User: The target is a YCII-related domain-containing protein from Corynebacterium.
Target sequence: MTYFAVTYSYSPDSEAVVELRPTHREFIATLLAEGNIVGSGPFTDGEGGALIVIALPEGSNLVDAETLMNNDPFYKEGVLENRTIQTWNPVSKIF
Starting minibinder: NIERLIRRIEFQTGSLERLEAYLRTLIEAGSSRGVVGFALQLVIDMAQDVARLKRQLRRAIEASQ

Computed backbone of the complex, before any changes:
Amino acid sequence: MTYFAVTYSYSPDSEAVVELRPTHREFIATLLAEGNIVGSGPFTDGEGGALIVIALPEGSNLVDAETLMNNDPFYKEGVLENRTIQTWNPVSKIF
Amino acid sequence: NIERLIRRIEFQTGSLERLEAYLRTLIEAGSSRGVVGFALQLVIDMAQDVARLKRQLRRAIEASQ
């Protein structure tokens, strides 16, 4: 598998994010169903945002990760302040 | 707004029911503990949000009386 770290920036007080979170969770469930997710959750330090770690087939690149994550309602509806996607090598892992 | 809260509760309850159905399929398929636990956490989080909206609705109704 090739892994990617997806980082979202959004205000911890964003009503738009709160209203879309159910639809976002259903998108996360689709990633689980396809075997494409390692983990997901918000940052808790008070700045808002989230980390999503995804897994794609060996040989996948950043464009493949971007294409998949463009289906996230958070991205589609433009409620994110920023999104970054980085190829990630989990050198030491238990998953 | 009471009507908006009711519509949000109805929408989010629908999402919760779909996630619960998905969780049931994973259990029936004998999915790993990690996969089932992941889906269960999505269900728990959704259920907590529905409960929060229902408390907000109660307060809105009380304030309108």
Where is the site?

Reply: It spans a helical stretch of the target, from about V18 to A33, and the loop and strand from I37 to S40. The binder lays its first two helices against it. Every structure and binding outcome here is computed rather than measured. Each variant is compared with the reference, the best design so far.

User: Binder F38, in helix 2, rests against target I28, L32 and I37. What does F38L do?

Reply: It ranks far worse, and no reliable binding pose emerges. Leucine probably lacks the reach or shape to fill this hydrophobic patch.

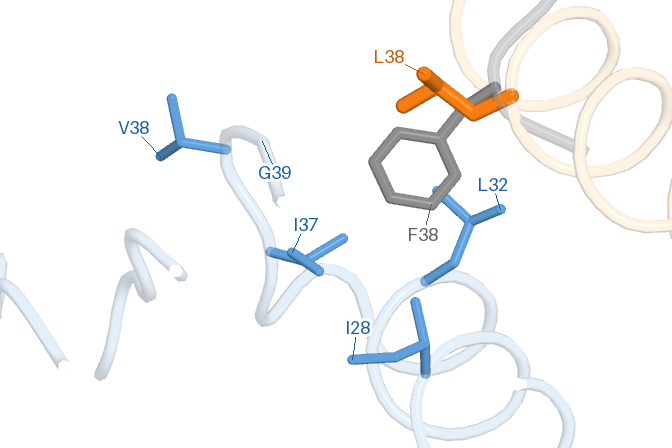
F38L, old side chain gray and new orange, with target I28, L32 and I37 in blue. The close-ups each come from a single predicted structure, whose polar contacts are dashed; only those that persist from model to model count as bonds in the text.

User: And M46Q in helix 2, where methionine touches target P22 and R25?

Reply: It is predicted to improve binding and becomes the reference. Glutamine keeps the P22 contact and hydrogen-bonds to R25, which binder L19 now also touches. An amide likely suits the arginine's polar end better than methionine does.

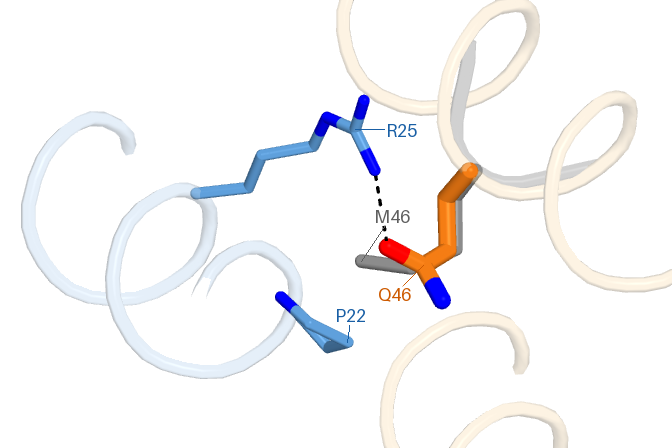
M46Q with target P22 and R25.

User: Binder S15, in helix 1, touches target P22 and hydrogen-bonds to E26. What about S15R?

Reply: Predicted affinity decreases sharply, with no dependable pose. Arginine could complement the glutamate's charge, but may be too bulky here.

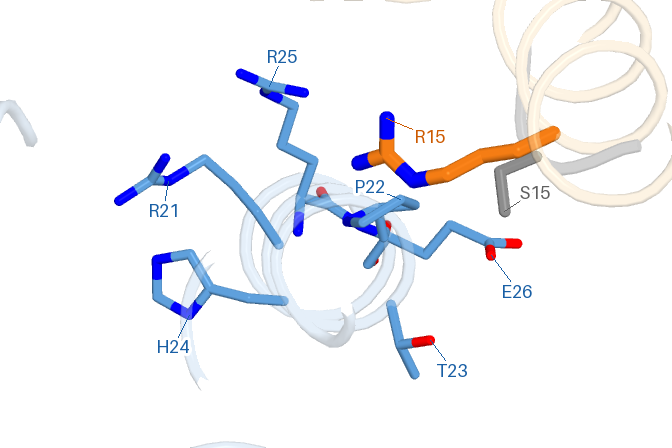
S15R overlaid on the reference pose, with target P22 and E26.

User: F38E/L42Q changes the phenylalanine on the hydrophobic patch along with its helix 2 neighbour, which contacts target R25, I28 and A29. How does it fare?

Reply: It is predicted to bind far worse and cannot be placed confidently. Burying polar groups against hydrophobic residues is probably costly, though the two effects cannot be separated.

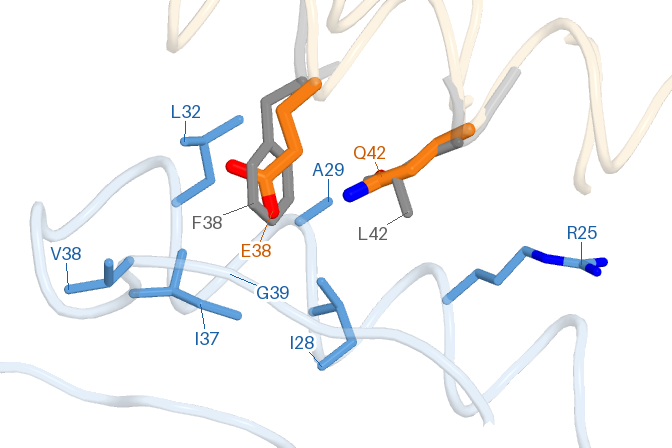
F38E/L42Q overlaid on the reference pose, with target R25, I28, L32 and I37.

User: Binder D45, in helix 2, only grazes target R25. Does D45E matter?

Reply: It is predicted to be neutral and is not kept. Despite its extra reach, glutamate also only brushes the arginine.

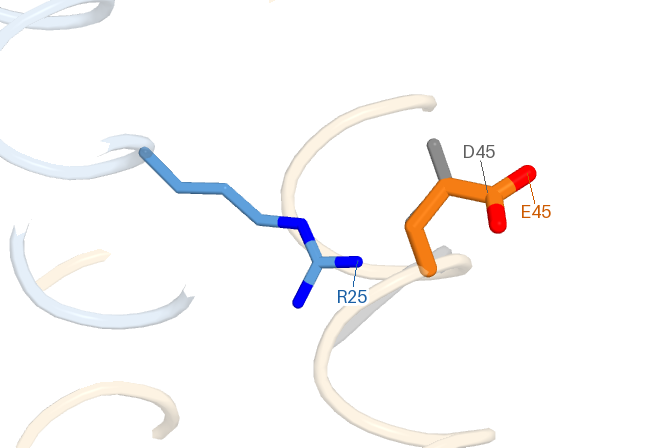
D45E with target R25.

User: What about S15M/F38P, replacing the serine beside target P22 and E26 and the ring against I28, L32 and I37?

Reply: The pair is predicted to be strongly deleterious, leaving no trustworthy pose. Proline may distort helix 2 and methionine may crowd the serine's small space, so either could be responsible.

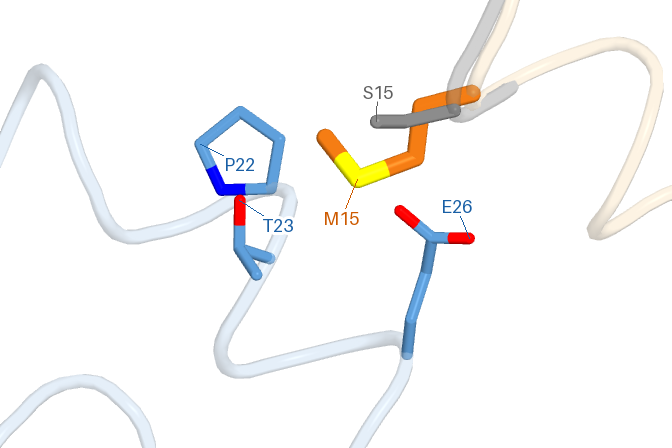
S15M from S15M/F38P, overlaid on the reference pose, with target P22, T23 and E26.

User: And L42G, at the leucine facing target R25, I28 and A29?

Reply: It ranks far worse, without a convincing placement. Glycine removes the packing side chain and probably destabilizes the helix too.

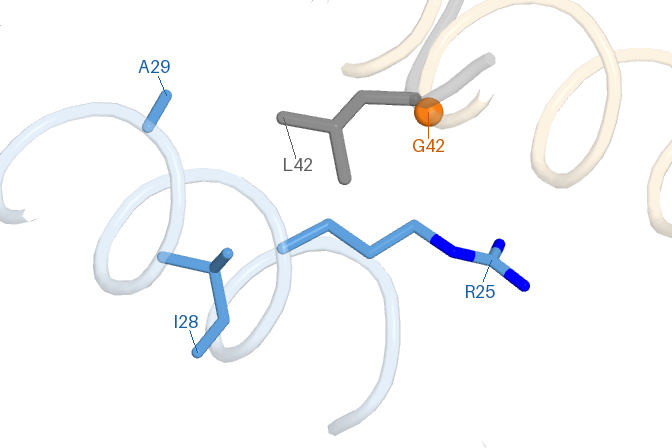
L42G with target R25, I28 and A29.

User: How does L42F compare at the same spot?

Reply: It is predicted to impair binding severely. The ring touches target R25 and I28 but not A29, and binder Y22 loses contact with target L32. Its bulk may shift the helices out of their close fit.

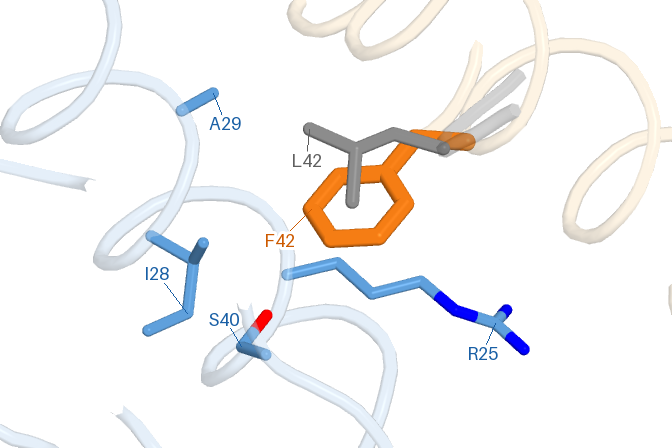
L42F with target R25, I28, A29 and S40.

User: Binder L26, in helix 1, hardly reaches target L32. What does L26F do?

Reply: Predicted affinity increases, making this the reference. Phenylalanine lies against target L32 and A33, while binder Y22 gives up its L32 contact and its hydrogen bond to the A33 backbone. The added hydrophobic coverage apparently outweighs those losses.

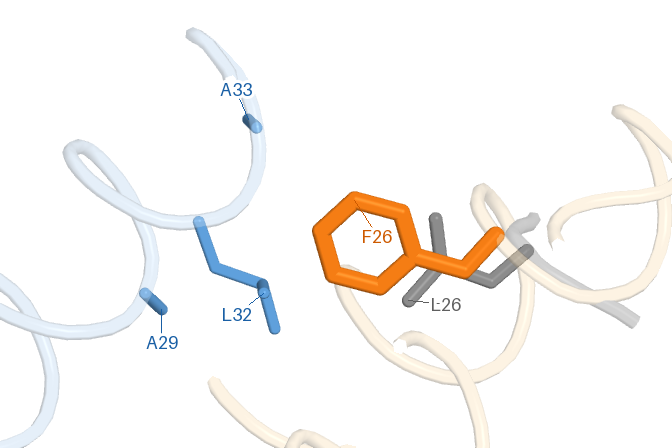
L26F with target A29, L32 and A33.

User: Binder Q12, in helix 1, touches target P22, while binder L40, in helix 2, has no consistent target contact. What about Q12D/L40A?

Reply: It ranks better, and both substitutions join the reference. Aspartate still touches P22 and alanine stays off the interface, so the contacts neither explain the gain nor show which substitution supplies it.

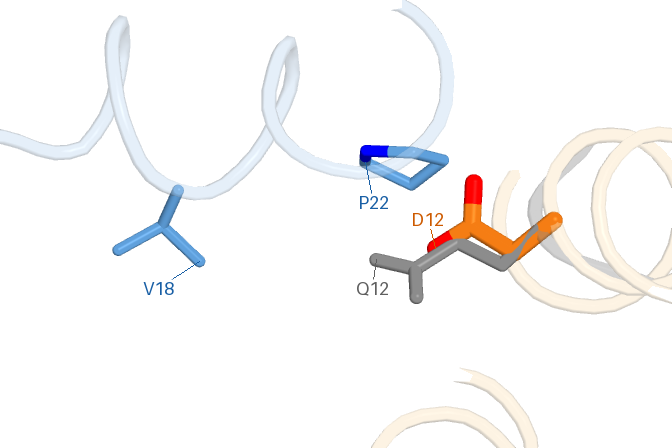
Q12D from Q12D/L40A, with target V18 and P22.

User: Binder L42 still sits against target R25, I28 and A29. What happens with L42Y?

Reply: This variant ranks worse. Like phenylalanine, tyrosine meets R25 and I28 but misses A29, and binder S15 no longer packs against target P22 and E26. An aromatic ring again seems too large to let the helices settle closely.

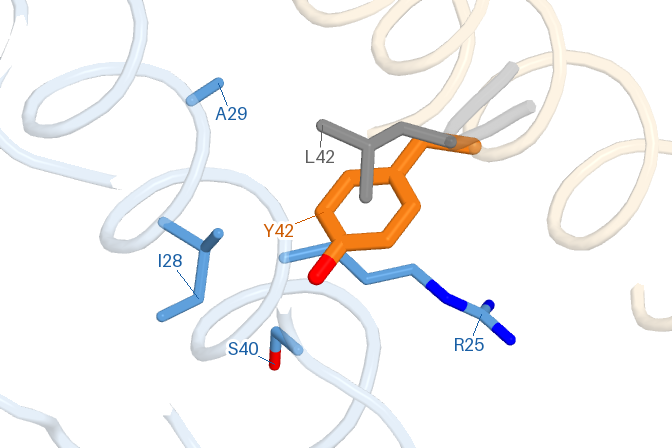
L42Y with target R25, I28, A29 and S40.

User: And R8E in helix 1, where arginine leans on target E19?

Reply: It is predicted to bind worse. The new glutamate scarcely meets E19, and binder R4 loses its salt bridge to that residue. Repulsion between like charges is a plausible cause.

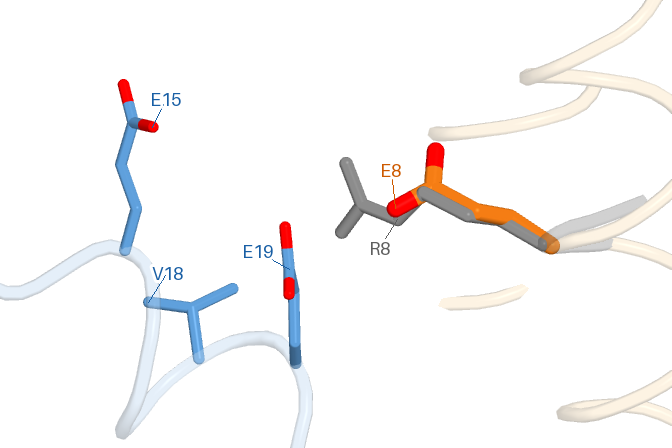
R8E with target E15, V18 and E19.

User: Binder F38 now covers target I28, L32, I37 and G39, while binder D45 just skims target R25. How does F38I/D45W fare?

Reply: Predicted affinity decreases. Isoleucine retains only the L32 contact, and tryptophan makes little contact with R25. The shorter, branched isoleucine probably leaves much of the patch uncovered, although a cost from the tryptophan cannot be excluded.

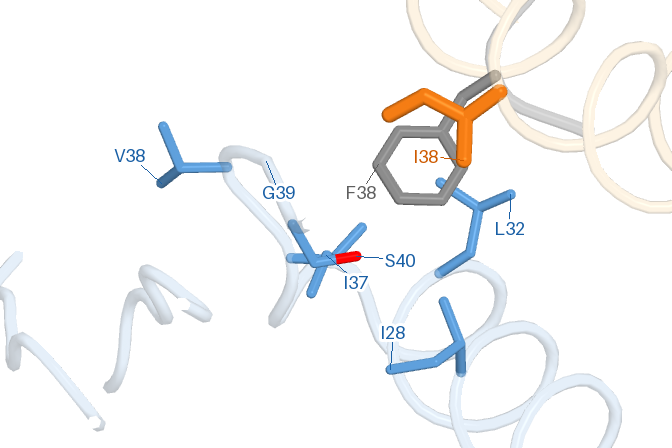
F38I from F38I/D45W, with target I28, L32, I37 and G39.

User: What does F38W do on that same patch?

Reply: It is predicted to be strongly deleterious. The binder adopts a different pose, with tryptophan against target N36, L56 and P57. The double ring probably cannot fit where phenylalanine sits.

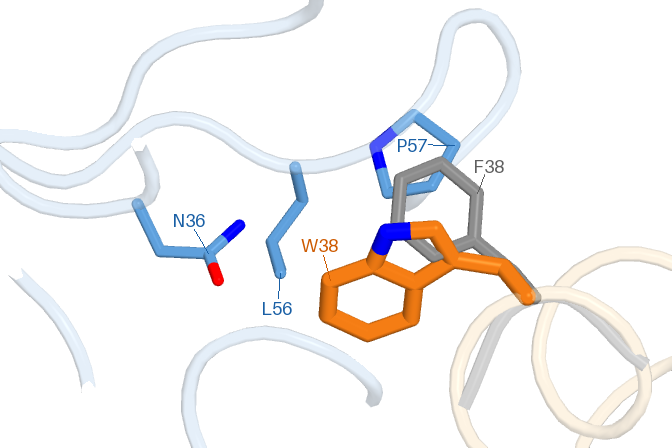
F38W, with the reference binder overlaid on the new pose, beside target N36, L56 and P57.

User: Binder S15 touches target P22 and E26 and hydrogen-bonds to the latter. What about S15A/F38M, which also replaces the ring on the hydrophobic patch?

Reply: It ranks about the same, so the reference stays. Alanine keeps both packing contacts without the hydrogen bond, and methionine reaches target L32 and I37 but not I28 or G39. Small size may matter more than hydrogen bonding at position 15, and flexible methionine may adapt where branched side chains cannot. The two substitutions could also be offsetting each other.

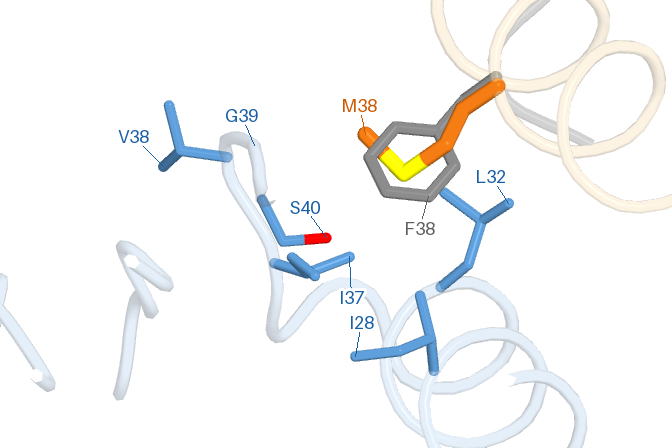
F38M from S15A/F38M, with target I28, L32, I37 and G39.

User: In helix 1, binder L19 lies against target R25 and E26, and binder F26 against target L32 and A33. What is the effect of L19E/F26V?

Reply: The pair is predicted to impair binding severely, and no reliable pose remains. Glutamate would put a negative charge beside target E26, and valine would cover less of L32 and A33. Either or both could account for the loss.

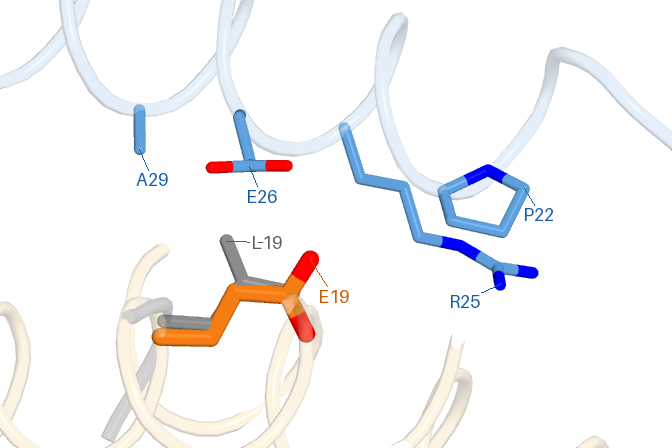
L19E from L19E/F26V, overlaid on the reference pose, with target R25, E26 and A29.

User: And D12V, at the helix 1 aspartate touching target P22?

Reply: Predicted affinity is essentially unchanged, and the substitution is not kept. Valine still touches P22. Binder R8 gains a salt bridge to target E19 and a hydrogen bond to its backbone, and binder D45 settles against target R25. Meanwhile binder R4 loses its E19 salt bridge, and binder S15 and R18 lose packing against target P22 and E26, respectively. These shifts may roughly cancel.

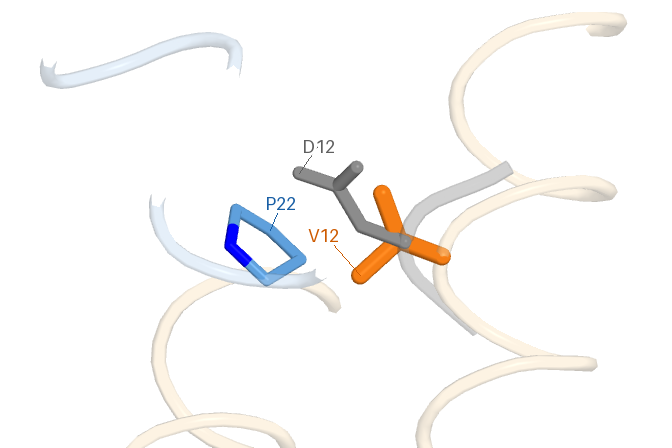
D12V with target P22.

User: Which design is best overall?

Reply: It is the one carrying Q12D/L26F/L40A/M46Q, which ranks far better than the start and has a confidently predicted interface.
Final sequence: NIERLIRRIEFDTGSLERLEAYLRTFIEAGSSRGVVGFAAQLVIDQAQDVARLKRQLRRAIEASQ

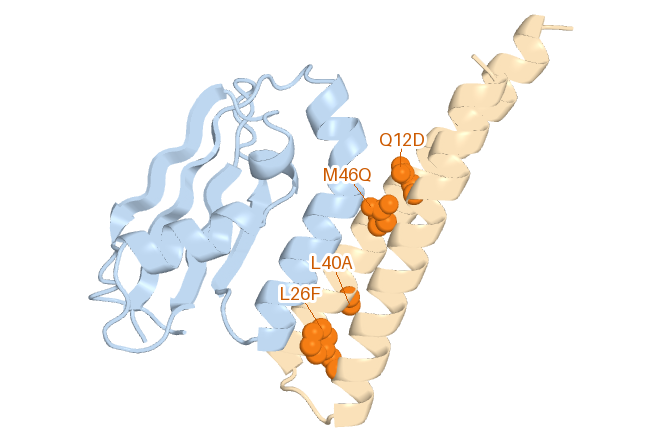
The final complex, target pale blue and binder pale orange, with side chains that differ from the start as orange spheres.

User: What does this target want from a binder?

Reply: The predictions favor a closely fitted hydrophobic core. Binder F38 covers target I28, L32, I37 and G39, and binder L42 fits against target R25, I28 and A29. Binder Y22, F26 and V35 extend that surface over target A29, L32 and A33, with phenylalanine preferred to leucine at position 26. Methionine at 38 is tolerated, at least alongside S15A, whereas every variant that replaces L42 ranks worse.

Around the core, the predictions favor polar partners for the target's charges: binder Q46 and D49 for target R25, binder R18 and a small residue at 15 for target E26, and binder R4 and R8 for target E19. Binder L19 adds packing against target R25 and E26, while positions 12 and 45 appear more forgiving.

They disfavor bulk at binder position 15, a negative charge at 8, glycine or aromatic rings at 42, and leucine or tryptophan at 38. Paired substitutions also suggest, less directly, avoiding isoleucine or proline at 38 and acidic or polar replacements at 19, 38 and 42.